Designing a nanobody against a bacterial acetyltransferase

The target is the [ribosomal protein bS18]-alanine N-acetyltransferase from Rhodobacterales. All structures and binding outcomes here are inferred by computation, not observed in experiments.

Target sequence: MTPAALAALHTLCFKTPRPWSEEEFAAFQQSAGVFLCARDAGFALGRIMLDEAELLTIAVDPDRQRAGHGRQLMHAYEAEARIRGATTSFLEVSAENDAARALYESCGYAQVGRRRGYYRSPDGKRIDALVFSRRLDTSSPRDGVASAAS

Starting nanobody: QVQLVESGGGLVQPGGSLRLSCVASGFTFSPDTRYYMGWFRQAPGKEREGLSLIGLDDDSRTSYSDSVKGRFTISRDNAKNTVYLQMNSLKPEDTAVYYCVAQRLGRYSLKDYWGQGTQVTVSS

This is the structural model for those sequences.
């Protein structure tokens, strides 16, 4: 996917925080340790930090949700993170983003922290970020089997 | 502008220890930005290798490469704008120039800053 295509899809998926621009996607992709996992219905952008990986953003075409695409993208991101040496994956998600939280919980992530007032909504309200984490150096039978289907 | 100054390098015998320090200046902190500091190294004829990173936010998340996990410990002193790398059980293959790195991860950007490097030599 081109930076323009990433930005177009991201705009359909995000309001708070604001979607990233084409130029921002291009700049991130040139940064060391940043990697893209793209599929037909969406993408995940990750960053390797030695033995940790961070999911920076994930977007699924709104017209193609509820078909397992989010979970497929998470598994692709995790597989690439493992190749790059990560034993832990973490992410930050708005406390108000119930759909994303449910996706991450279904992928074996658990809340390990909270950043108070990290996000700002369009009306200026401060919203907490939840920090979720998952170990990648262990596999559950459910997660491992689902990931291997790729 | 962001400046990073390393110190604490030198010559040490195998099995020995060294503590590297990196003092940061020129950082402008903002609440929507995450900051990391850490260490990379480059041995002669090899590519630059990441060693450890530590977050400068409230949770102080740390990460390590497999090559140093268990032997090296990163820590920070916010009052001094300083991070440390405690290097124990040093081996000849740890011989390299060690670079301090700072990373500014904003909501929409990532920027790396590098120090000048300090030589560490592990030799019997």
């Amino acid at each position: 996917m081109t930076p323009a295509a990433l930005a177009a899809l991201h705009t359909l998926c995000f309001k708070t925080p604001r979607p990233w621009s084409e130029e921002e996607f291009a700049a991130f992709q040139q940064s060391a340790g940043v990697f893209l996992c793209a599929r037909d219905a969406g993408f995940a952008l990750g960053r390797i930090m030695l033995d940790e990986a961070e999911l920076l953003t994930i977007a699924v075409d709104p017209d193609r949700q509820r078909a397992g695409h989010g979970r497929q993208l998470m598994h692709a991101y995790e597989a690439e993170a493992r190749i790059r040496g990560a034993t832990t994956s973490f992410l930050e998600v708005s406390a108000e983003n119930d759909a994303a939280r449910a996706l991450y919980e279904s992928c074996g992530y658990a809340q390990v922290g909270r950043r108070r007032g990290y996000y700002r909504s369009p009306d200026g309200k401060r919203i907490d970020a939840l920090v979720f984490s998952r170990r990648l150096d262990t596999s559950s039978p459910r997660d491992g089997v689902a990931s291997a289907a790729s | 502008q962001v400046q990073l100054v390393e110190s604490g390098g030198g010559l040490v015998q195998p099995g020995g220890s060294l503590r590297l320090s990196c003092v940061a200046s020129g950082f402008t902190f903002s609440p929507d930005t995450r900051y990391y500091m850490g260490w990379f190294r480059q041995a002669p004829g090899k590519e630059r290798e990441g060693l450890s990173l530590i977050g400068l936010d409230d949770d102080s998340r740390t990460s390590y490469s497999d090559s140093v996990k268990g032997r090296f410990t990163i820590s920070r002193d916010n009052a001094k704008n300083t991070v440390y790398l405690q290097m124990n059980s040093l081996k000849p293959e740890d011989t390299a120039v060690y670079y301090c790195v700072a990373q500014r991860l904003g909501r929409y950007s990532l920027k790396d800053y590098w120090g000048q490097g300090t030589q560490v030599t592990v030799s019997s």

Numbering runs sequentially along each chain, not by an antibody scheme. At the start, nanobody R34 forms salt bridges with target E54 and E92, D57 with target R115, R61 with target E52, and framework K69 with target D51. In CDR3, Y108 lies against target R18, W20 and E24. Each candidate adds mutations to the template, the best design so far.

Problem: What do R61L in CDR2 and L110Y in CDR3 do?

Solution: The candidate is a poorer predicted binder. Y110 keeps leucine's contact with target R47 and adds F28 and S31, but nanobody L105 loses F28. L61 gives up arginine's bridge to target E52 and its packing on F90, losses that probably outweigh the gains.

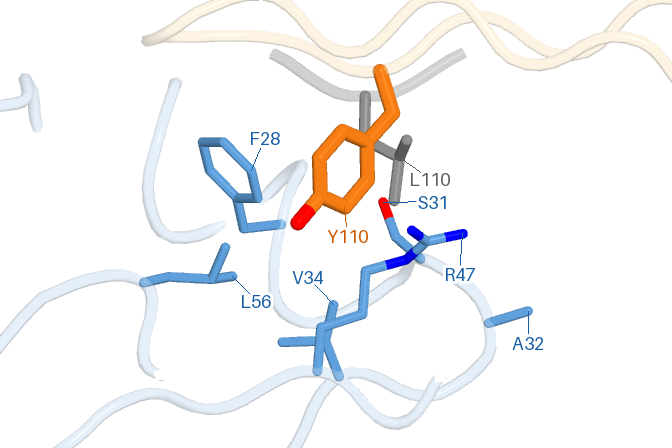
L110Y near target F28, S31 and R47, with the old side chain gray, the new one orange and target residues blue. Dashes in these pictures mark polar contacts in a single prediction; some don't hold up in repeat predictions, and the text doesn't count them.

Problem: How does R61H fare with the CDR3 mutations L105Y and L110M?

Solution: Predicted binding is about the same, so the template stays. H61 holds target E52 by a hydrogen bond instead of a salt bridge. Position 105 moves from target F28 to R47 and M49, while M110 covers both F28 and R47. These exchanges appear to balance.

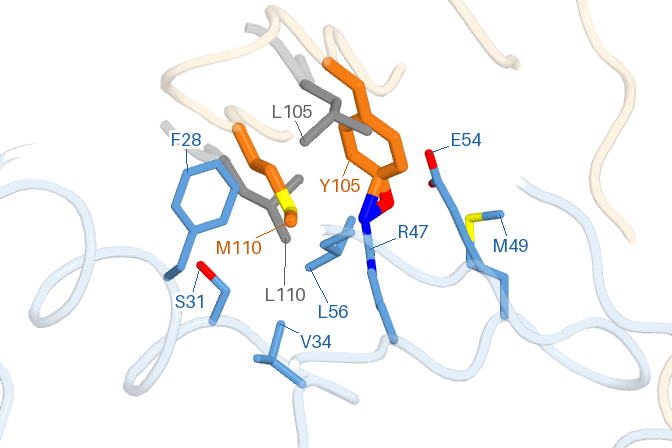
L110M and L105Y near target F28, R47 and M49.

Problem: What follows from Y36I in CDR1 with R61V and T62K in CDR2?

Solution: This is expected to be a far weaker binder. It cannot be placed reliably, so its contacts are unknown. T62 only grazes target E52 in the template, making the loss of Y36 against target M49 or of R61's bridge a likelier cause.

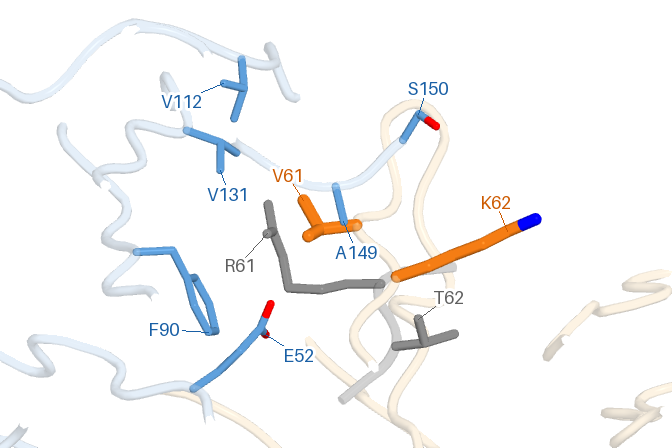
R61V and T62K near target E52 and F90.

Problem: What about L53W and R61N, both in CDR2?

Solution: The candidate is a far poorer predicted binder, with no dependable pose. Asparagine cannot replace arginine's charge beside target E52, and tryptophan may be too bulky where leucine brushes target M49 and L50.

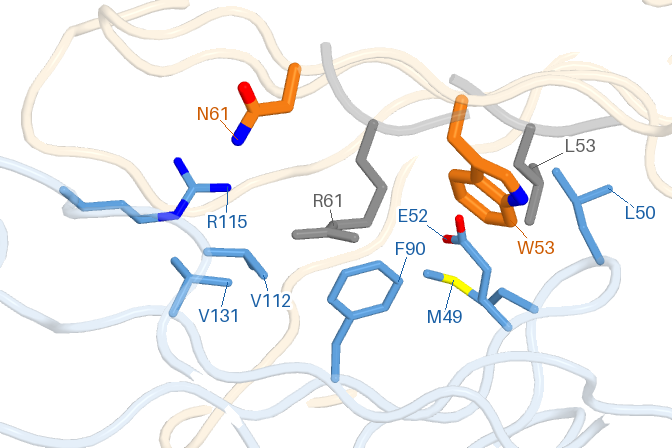
R61N and L53W near target M49, L50 and E52.

Problem: How do P31E in CDR1 and L53I and D57K in CDR2 fare?

Solution: A far weaker binder is expected, and its placement is uncertain. P31 and L53 make only glancing contacts in the template, whereas D57 pairs with target R115. Lysine there could turn attraction into repulsion.

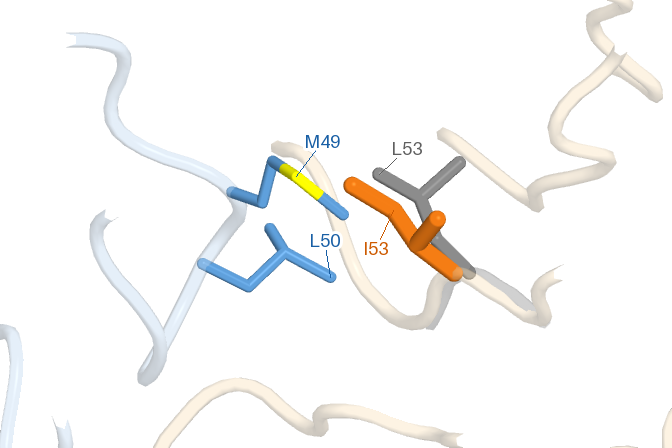
L53I, laid onto the template's pose, near target M49 and L50.

Problem: What happens with Y36W, L53I and the CDR3 mutation S109K?

Solution: They give a far poorer predicted binder, whose pose is unresolved. Tryptophan might crowd target M49, where Y36 rests, and lysine puts a charge where S109 skims target F28. Neither explanation is tested separately.

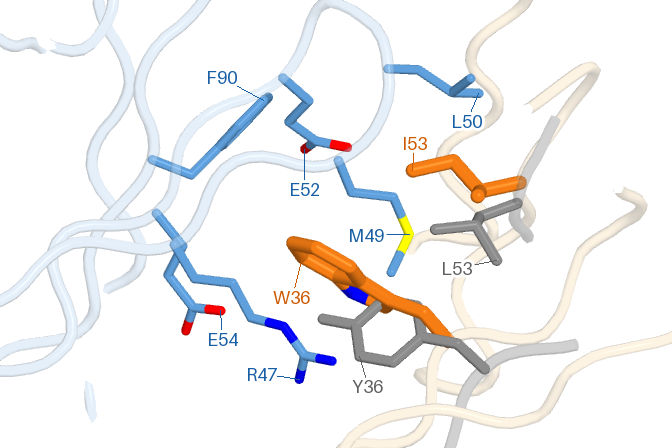
Y36W and L53I near target R47, M49 and L50.

Problem: What do Y36R and the CDR3 mutation R107P do?

Solution: The candidate is a better predicted binder and becomes the template. R36 trades packing on target M49 for a salt bridge to E52, despite the positive R47 nearby. Position 107 leaves target P17, keeps Y119, adds Y118 and forms a backbone hydrogen bond to W20. Proline suits aromatic neighbours and may stiffen the loop, though either mutation could supply the gain. Elsewhere, nanobody P31 gains target R126, while nanobody R34, S63 and K69 lose some contact.

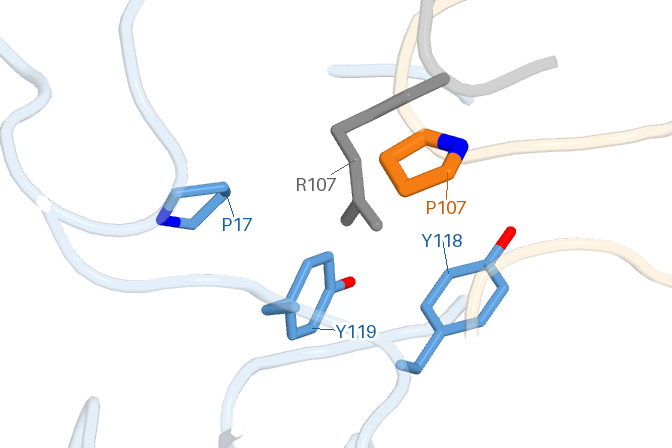
R107P near target P17, Y118 and Y119.

Problem: How do L105Q and D112R, both in CDR3, compare with this template?

Solution: An about equally strong binder is expected, and neither mutation is kept. Q105 replaces leucine's marginal contacts with hydrogen bonds to target R47 and E54. Perhaps offsetting this, position 112 loses its bridge to target R47, and nanobody L110 comes off target F28 and R47.

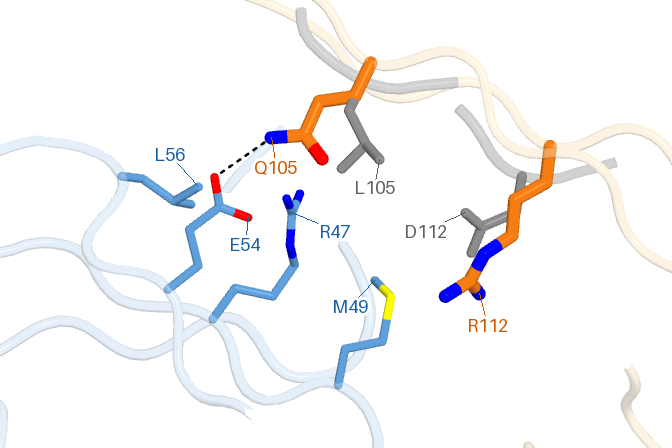
L105Q and D112R near target R47, M49 and E54.

Problem: What comes of G55S in CDR2 and Q103E in CDR3?

Solution: The result is a far poorer predicted binder. E103 turns a faint contact with target R47 into a salt bridge, and nanobody R36 gains one to target E54. However, P107 loses target Y118 and Y119, and P31 loses target R126. Position 55 has no lasting contact either way, so any harm from serine is probably indirect.

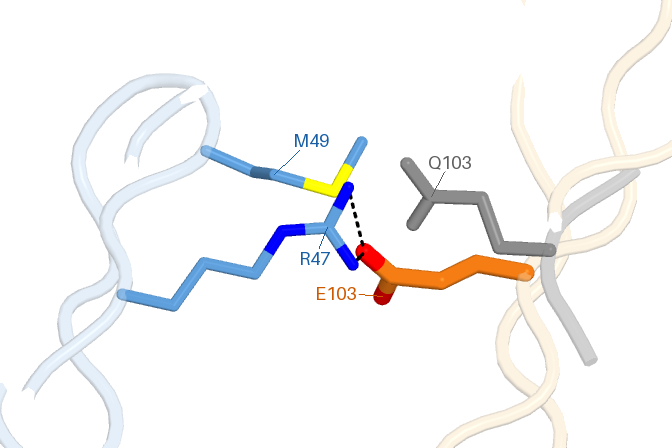
Q103E near target R47 and M49.

Problem: What about Y35W in CDR1 with L105Q and G106N in CDR3?

Solution: This is expected to be a stronger binder, and all three mutations enter the template. Q105 hydrogen-bonds to target E54, which leucine's side chain cannot do. Position 35 still makes no stable target contact, and 106 still just brushes target Y118. The new bond is the visible gain, but effects on loop shape may also matter.

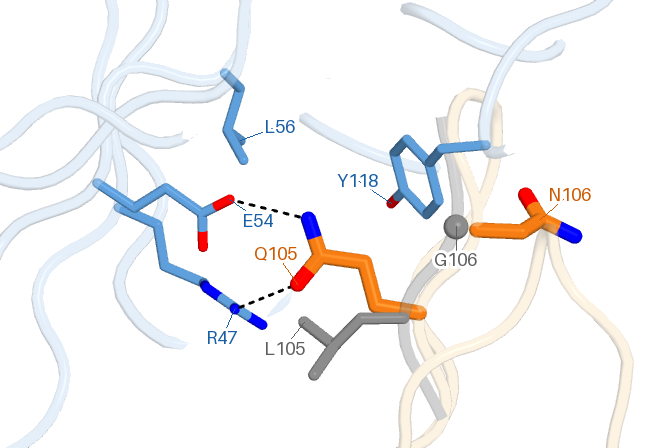
L105Q and G106N near target E54 and Y118.

Problem: How does T33V in CDR1 fare with G55S and Q103E?

Solution: The candidate is a poorer predicted binder. V33 grazes target R115 instead of Y118, E103 bridges to target R47, and nanobody P31 and D32 gain hydrogen bonds to target R115 and R116. These gains apparently fail to repay R34's lost bridge to target E92 and the packing lost by nanobody P31 and R61.

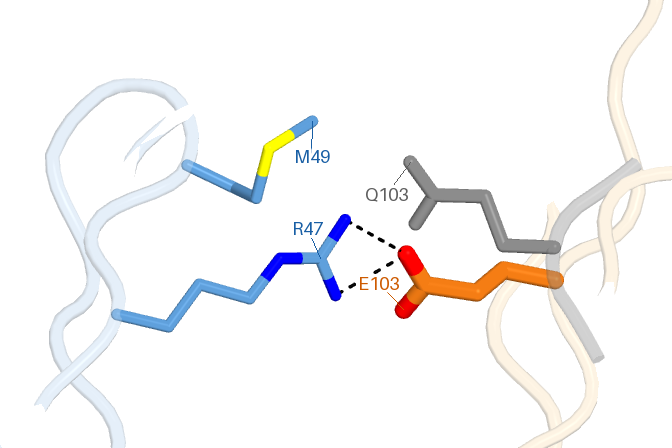
Q103E beside target R47 and M49.

Problem: What follows from R34L in CDR1 with P107N and Y108W in CDR3?

Solution: A weaker binder is expected. L34 rests on target R115 and Y118 but cannot bridge to E54 and E92. N107 preserves proline's contacts, while W108 loses target W20 and the hydrogen bond to R18's backbone. Positions 34 and 108 are therefore the likelier causes.

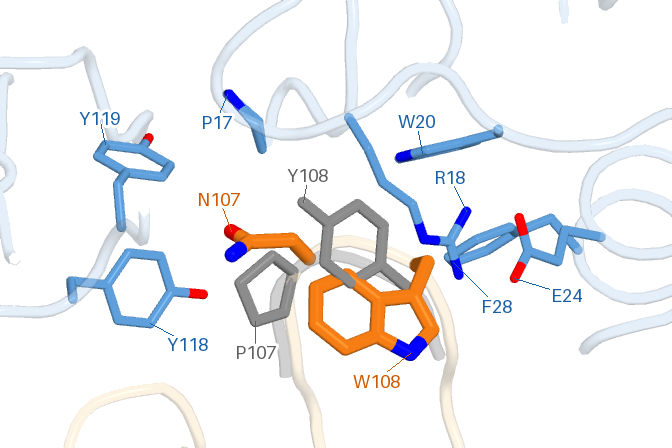
P107N and Y108W near target R18, W20, Y118 and Y119.

Problem: What do Q103E and D112R do together?

Solution: They give a comparable predicted binder, leaving the template unchanged. E103 gains a bridge to target R47, but R112 brings a like charge to that same residue, and L110 loses target F28. The effects plausibly cancel.

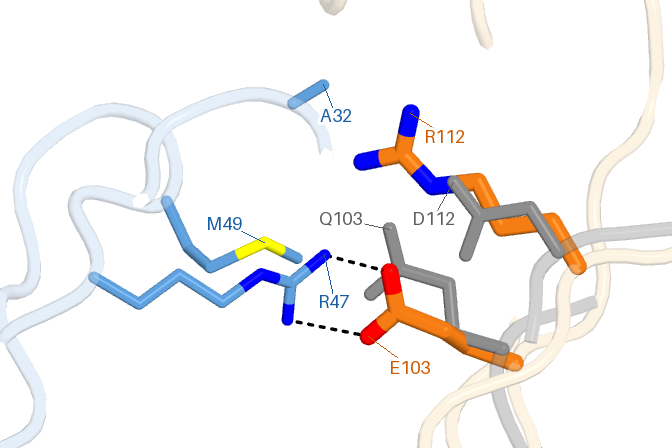
Q103E and D112R near target R47 and M49.

Problem: How do R61H and Q105Y fare?

Solution: The candidate is a poorer predicted binder. H61 reduces the bridge with target E52 to a hydrogen bond and leaves F90, while Y105 loses the bond to target E54. Both residues are tolerated earlier alongside L110M, so their cost seems to depend on context.

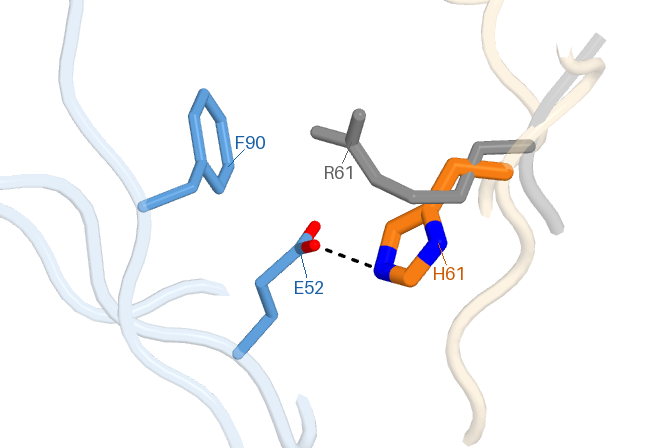
R61H near target E52 and F90.

Problem: What happens with R34D, R61N and N106L?

Solution: This is expected to be a far weaker binder, and no trustworthy pose emerges. Aspartate would face the like charges of target E54 and E92, and asparagine cannot form a salt bridge to target E52. Nanobody N106 has little contact to lose.

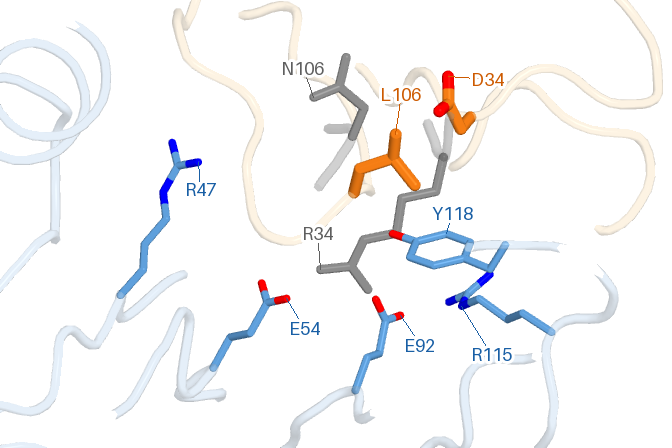
R34D and N106L near target E54, E92 and Y118.

Problem: What comes of R34P, Y108F and L110R?

Solution: They make a far poorer predicted binder. P34 lies against target Y118 but forfeits arginine's bridges. F108, lacking the hydroxyl, loses the bond to target R18's backbone. R110 swaps packing on target F28 and R47 for likely repulsion from R47. Nanobody P31, R61 and Q105 also lose contacts, suggesting widespread disruption.

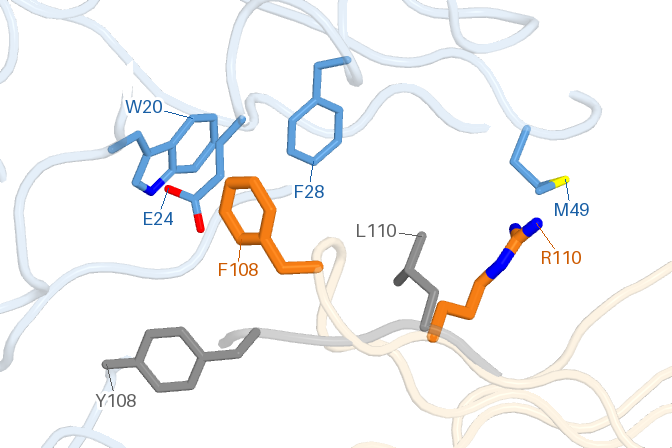
Y108F and L110R, with the old binder laid onto the new pose, near target W20, E24 and F28.

Problem: How does S60G in CDR2 fare with Q103E and Q105F?

Solution: A similarly strong binder is expected, so the template stands. Position 60 remains without stable contact, and E103 bridges to target R47. F105 exchanges the hydrogen bond to target E54 for hydrophobic packing on F28 and L56, apparently a fair trade in this combination.

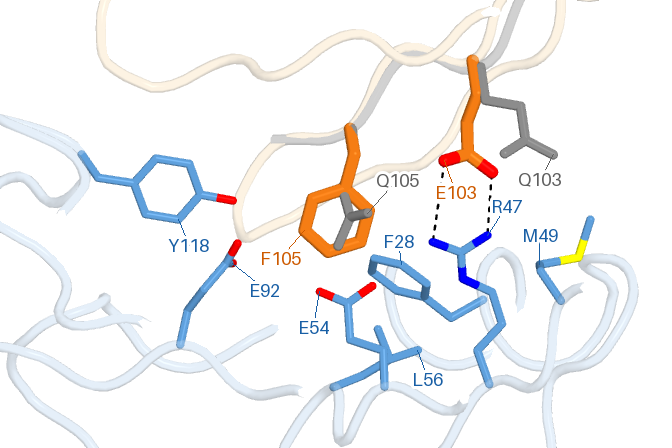
Q105F and Q103E near target F28, R47, E54 and L56.

The best design carries Y35W, Y36R, L105Q, G106N and R107P. It is a far better predicted binder than the start, with a confidently modelled interface.

Final sequence: QVQLVESGGGLVQPGGSLRLSCVASGFTFSPDTRWRMGWFRQAPGKEREGLSLIGLDDDSRTSYSDSVKGRFTISRDNAKNTVYLQMNSLKPEDTAVYYCVAQRQNPYSLKDYWGQGTQVTVSS

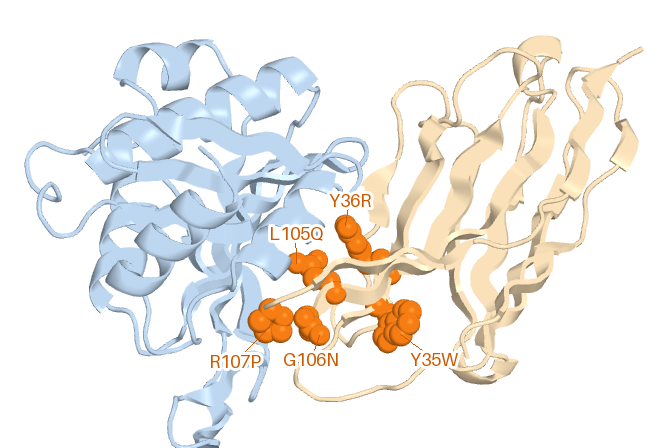
The whole final complex, with the target pale blue, the binder pale orange and side chains that differ from the start as orange spheres.

The predictions favor a binder that answers this target's charges: arginine at 34 for target E54 and E92, arginine at 61 for target E52, aspartate at 57 for target R115, and the unvaried lysine at 69 for target D51. Arginine at 36 is favored jointly with proline at 107, although its bridge to target E52 does not persist in the final model.

In CDR3, the predictions favor proline at 107 against target Y118 and Y119, tyrosine at 108 against target R18, W20 and E24, and leucine or perhaps methionine at 110 against target F28 and R47. Position 105 appears more permissive, with glutamine reaching target E54 and phenylalanine reaching target F28 and L56.

Because the mutations come in groups, the warnings are inferences too. The predictions disfavor replacing arginine at 34, putting aliphatic residues or asparagine at 61, using isoleucine or tryptophan at 36, and placing positive charge at 57 or 110. Glycine at 55 looks worth keeping, since Q103E candidates fall behind only when G55S is present. An added salt bridge is no guarantee: nanobody E103 forms one every time, yet none of its candidates is a better predicted binder.